The binder, a nanobody, covers a largely helical patch on an HPr family phosphocarrier protein from Lachnospiraceae. Nonpolar side chains fill the middle of this surface, with charged and polar ones around its rim. All structures and binding outcomes here come from computation, not from experiment.

Target sequence: MSEIKIRLDADGIVDFVKAATECDFDIDVHCERIHVDGKSILGMMNMDLNHVLTVQYYGYSVRFEEMLARYAVA

Starting nanobody: QVQLQESGGGLVQAGGSLRLSCAASGTSSPILIAGWYRQAPGKERELVAGILNDGTAEYADSVKSRFTISRDNAKNTVYLQMNSLKPEDTAVYYCAALFRGLPPEPYWGQGTQVTVSS

Numbering is sequential along each chain rather than by an antibody scheme. At the start, the binder's CDR1 residues L32 and I33 lie against the target's A10, D11, I13, V14 and M45. In CDR2, L52 meets target I41, D54 forms a salt bridge with K18, and E58 hydrogen bonds to S40 and the backbone of I41 and L42. CDR3 pairs R100 with target D11 and reaches D9, L49 and N50, while framework residues Y37 and L47 touch target N46 and L42. Every swap is in the binder, and each variant is compared with the current lead, initially this starting design.

With I33V in CDR1, predicted binding is improved. Valine keeps isoleucine's contacts with target I13 and M45 but gives up V14, and binder L47 now reaches M45. The shorter branched side chain may let the nonpolar surfaces settle together more closely. This variant becomes the current lead.

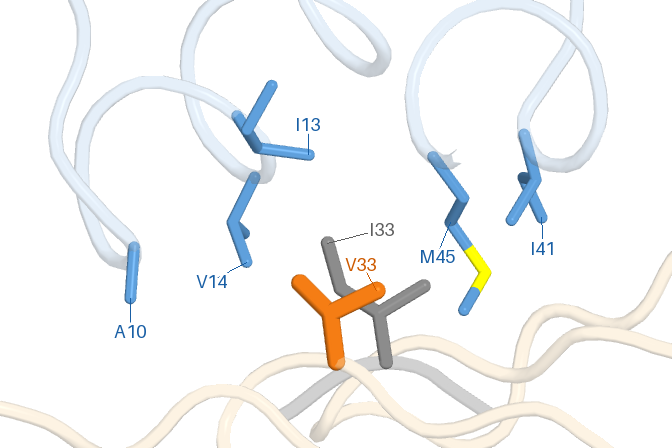
I33V near target I13, V14 and M45, with the old side chain in gray, the new one in orange and target residues in blue. Dashes in these pictures mark polar contacts in a single prediction; the discussion ignores those that don't recur across predictions.

V33A reduces predicted binding. Where valine rests on target I13 and M45, alanine only grazes I41 and M45, and binder L47 loses M45 despite some new contacts elsewhere. A lone methyl group probably leaves this nonpolar space underfilled, so V33 stays.

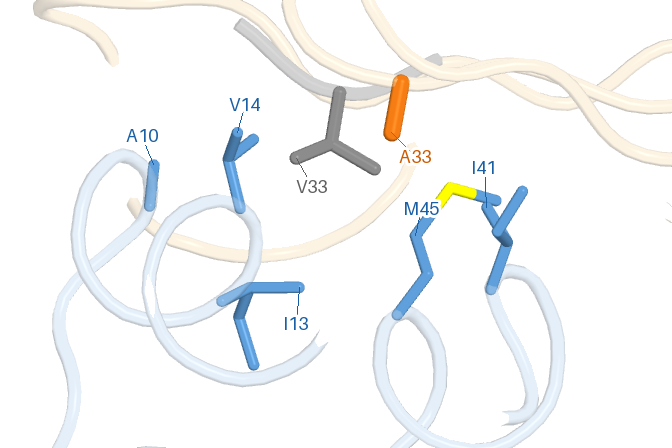
V33A with target A10, I13, V14, I41 and M45.

Pairing L32M in CDR1 with G101N in CDR3 improves predicted binding. The longer, flexible methionine keeps leucine's contacts with target A10 and D11 and adds V14. Position 101 has no lasting target contact as either residue. The added nonpolar contact is a plausible cause, though the two effects are not separated, and both swaps enter the current lead.

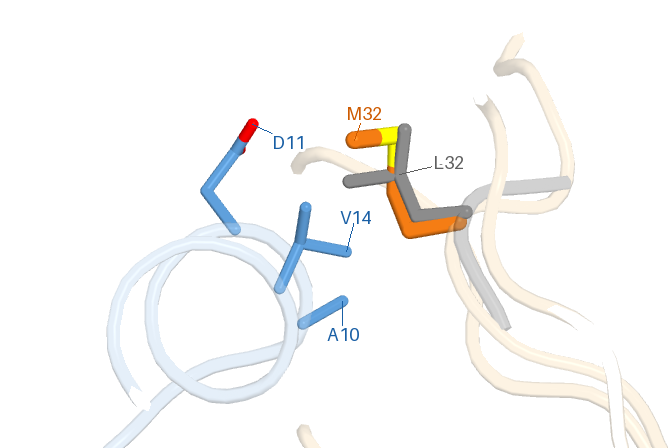
L32M beside target A10, D11 and V14.

L98A in CDR3 leaves predicted binding unchanged. In the current lead, leucine only brushes target A10, I13 and L49, and alanine retains just a faint touch on A10. Binder L52 also loses target V17. Such loose contacts apparently contribute little at this stage, and L98 is kept.

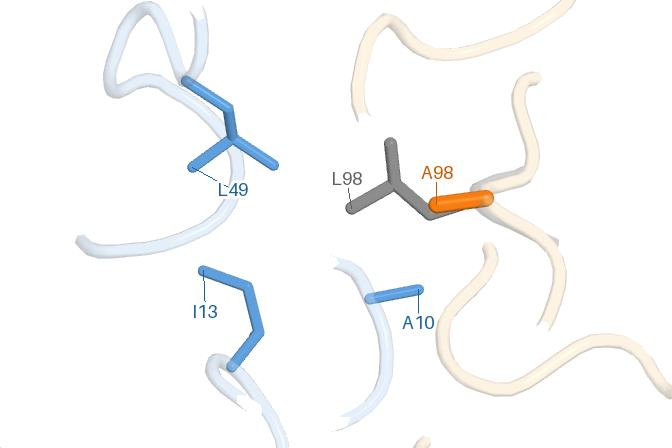
L98A with target A10, I13 and L49.

Predicted binding is unchanged by P103R, also in CDR3. Neither proline nor arginine holds a contact with the target, so the new charge has no evident partner. Small gains and losses elsewhere, several around target L42, seem to cancel. The swap is not carried forward.

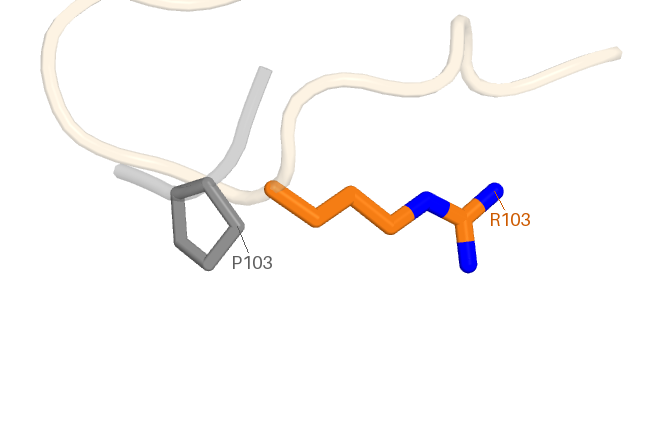
P103R, with no target residue near enough to be drawn.

D54E in CDR2 together with E105W in CDR3 gives reduced predicted binding. Glutamate still lies against target K18 but lacks aspartate's salt bridge, suggesting that reach matters as well as charge. Tryptophan loses the hydrogen bond from E105 to target N50 and makes only slight contact there. Either lost polar interaction could be responsible, and neither swap is kept.

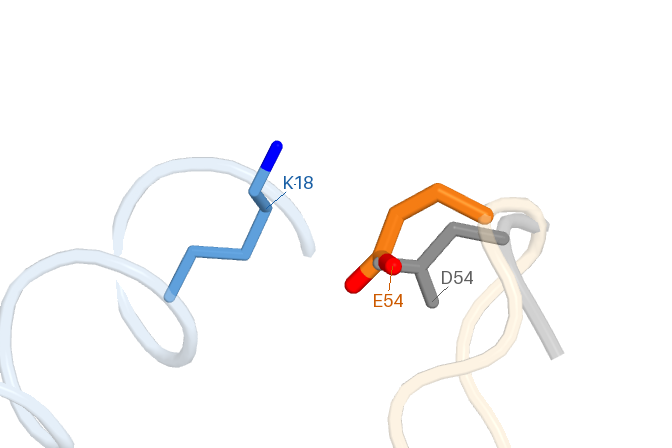
D54E next to target K18.

For G35Y in CDR1 with F99Y in CDR3, predicted binding is unchanged. Tyrosine at 35 presses on target M45, which glycine scarcely reaches, and binder L98 gains M45 too. Position 99 skims target A10 either way. There seems to be room for a ring at 35, but the pair brings no net benefit and the current lead stands.

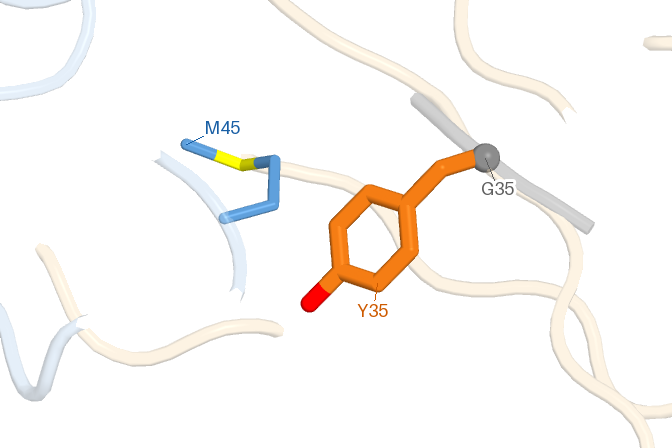
G35Y beside target M45.

The CDR3 swaps F99I and P106F improve predicted binding. Isoleucine at 99 is as peripheral to target A10 as phenylalanine was, whereas F106 lies on target M45, where proline had no stable contact. Binder L98 firms up against A10 and L49, while V33 loses I13. An aromatic ring suits methionine's polarizable side chain and may explain the gain, although P106F is not tested alone. Both swaps join the current lead.

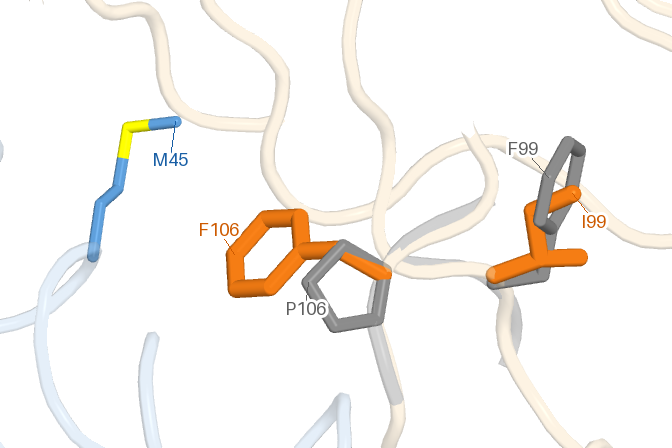
F99I and P106F, shown with target M45.

L52V in CDR2 reduces predicted binding. Valine still contacts target I41, as leucine does, and binder T56 joins it there, but the salt bridge from binder D54 to target K18 disappears. Leucine may help hold the loop where that bridge can form, so it is retained.

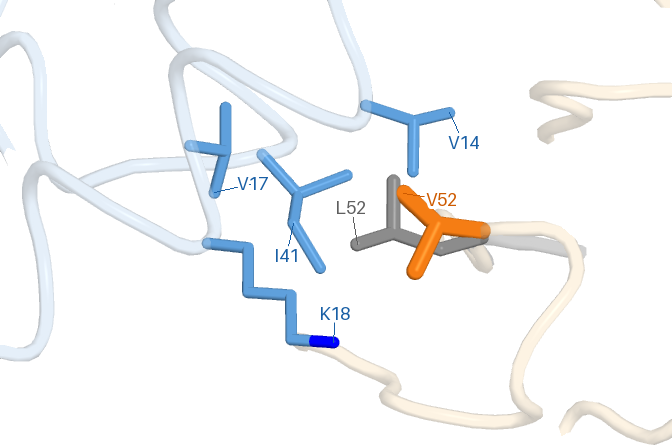
L52V among target V14, V17, K18 and I41.

Predicted binding is reduced when M32L is combined with E58D. Returning to leucine at 32 gives up target V14. Aspartate at 58 still touches target I41 and L42 but loses glutamate's hydrogen bonds to S40 and the I41 backbone, probably because it is one carbon shorter. The two swaps' shares of the loss cannot be separated, and both are dropped.

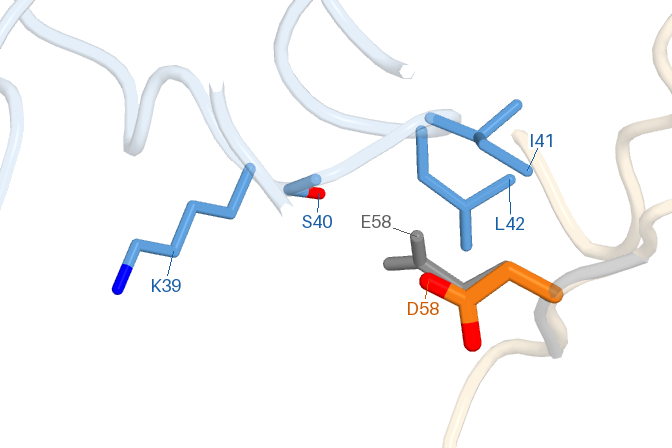
E58D with target K39, S40, I41 and L42.

With P104N in CDR3, predicted binding is unchanged. Proline simply rests on target L49. Asparagine keeps that contact, adds D9, hydrogen bonds to the backbone of L8 and L49, and bonds to N50 through its own backbone. The new bonds may only repay the cost of displacing water and loosening the loop. P104 remains.

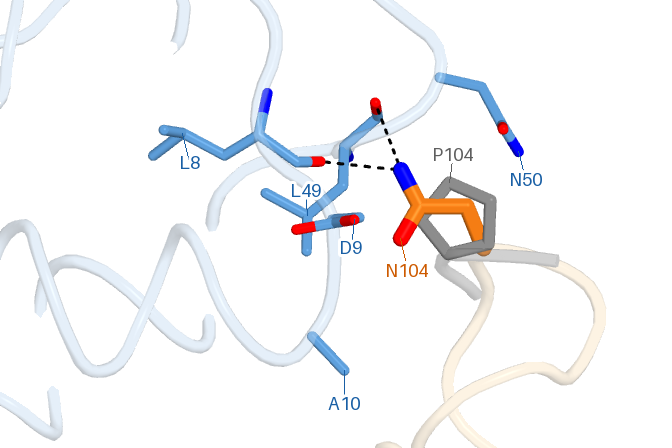
P104N near target L8, D9, A10, L49 and N50.

G50E and N53L, both in CDR2, sharply reduce predicted binding. In the current lead, G50 sits lightly against target I41, L42 and M45, and N53 just reaches V14. The variant cannot be placed reliably on the target, so its contacts are unknown. Forcing a charged side chain into the tight, nonpolar space at 50 is a likely problem, but N53L may contribute. Neither is adopted.

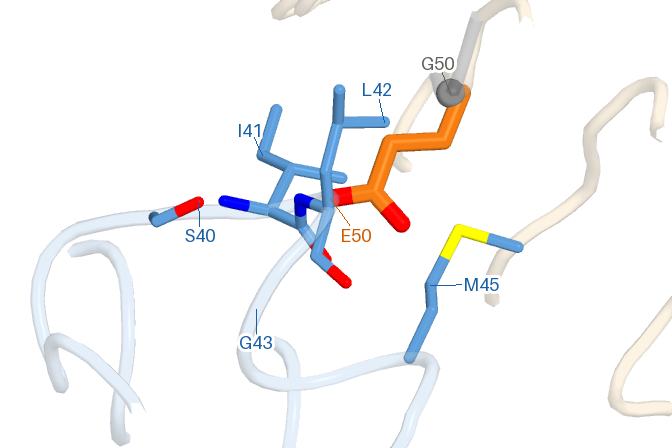
G50E, laid onto the earlier design's pose, with target S40, I41, L42, G43 and M45.

N53V with P104I leaves predicted binding unchanged. Valine makes fuller contact with target V14 than asparagine does, and isoleucine at 104 adds D9 and A10 to proline's contact with L49. The contacts do not explain why this extra coverage brings no gain. The current lead stays as it is.

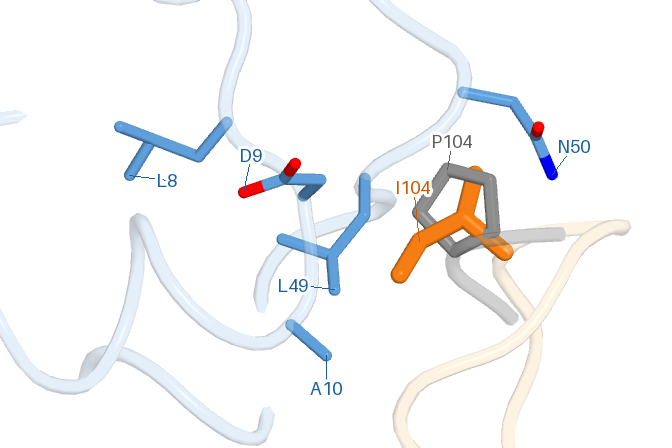
P104I near target L8, D9, A10, L49 and N50.

Combining V33Q with E58I leaves predicted binding greatly reduced. No dependable model of the complex emerges to compare with V33 on target M45 and E58 on S40, I41 and L42. Glutamine brings a polar amide to a nonpolar site, while isoleucine cannot make glutamate's side-chain hydrogen bonds. Either mismatch could be enough, and both swaps are discarded.

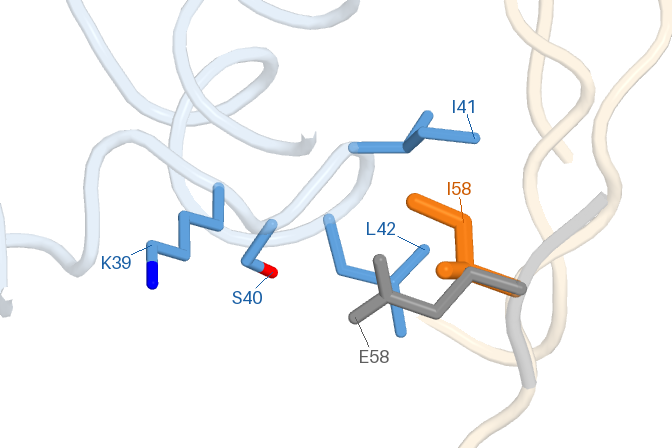
E58I, laid onto the earlier design's pose, with target K39, S40, I41 and L42.

On its own, E58R reduces predicted binding by a large margin. Arginine touches only target I41, losing the contacts with S40 and L42 and both hydrogen bonds, and binder P104 comes off target L49. Target S40 and I41 begin a helix, where exposed backbone NH groups typically favor an acceptor such as a carboxylate. A long, positively charged donor is probably a poor match, and E58 stays.

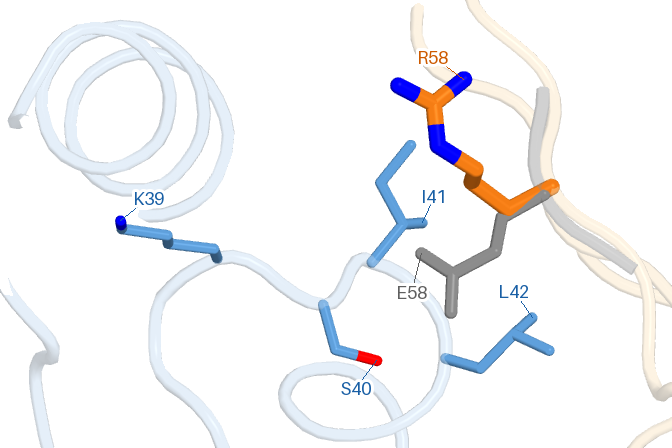
E58R with target K39, S40, I41 and L42.

Predicted binding is strongly reduced by G35Q. Unlike glycine, glutamine makes full contact with target M45, while binder L47 loses that residue. Since the larger tyrosine is tolerated here in an earlier variant, size alone is an unlikely cause. Burying an amide with no hydrogen-bond partner on the target is more plausible. G35 is kept.

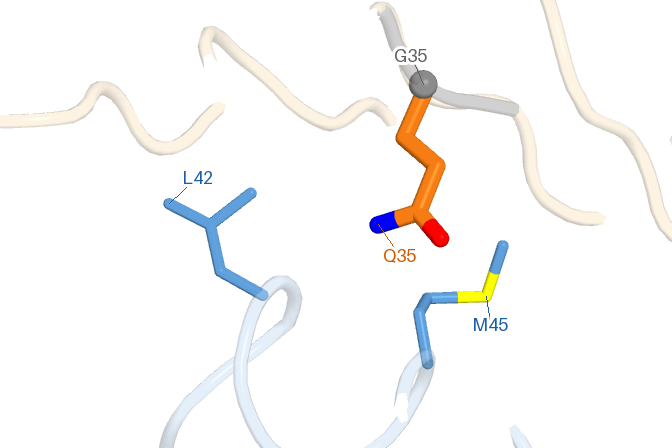
G35Q beside target L42 and M45.

The best design overall carries L32M, I33V, F99I, G101N and P106F. Its predicted binding is greatly improved over the start, and its interface is modelled with confidence.

Final nanobody: QVQLQESGGGLVQAGGSLRLSCAASGTSSPIMVAGWYRQAPGKERELVAGILNDGTAEYADSVKSRFTISRDNAKNTVYLQMNSLKPEDTAVYYCAALIRNLPPEFYWGQGTQVTVSS

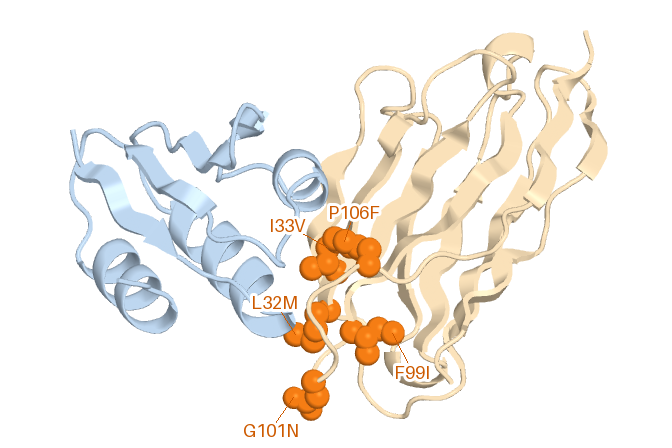
The whole final complex, with the target in pale blue, the binder in pale orange and the side chains that differ from the start as orange spheres.

The predictions favor a binder that surrounds target M45 with well-fitted nonpolar side chains: valine at 33, leucine at 47 and, from a paired swap, phenylalanine at 106. Methionine at 32, also from a pair, covers target A10, D11 and V14, while leucine at 52 suits target I41. Around this center, they favor glutamate at 58 for target S40 and the adjoining backbone, aspartate at 54 for K18, and probably the unvaried arginine at 100 for D11. Positions 98, 103 and 104 tolerate the changes tried, so extra contacts need not mean stronger predicted binding. They disfavor trimming 33 to alanine or 52 to valine, glutamine at 35 and above all among the swaps at 58, a reversal of charge. Polar or charged side chains at 33 and 50 and a shorter or nonpolar one at 58 also look risky, though each is seen only alongside another swap.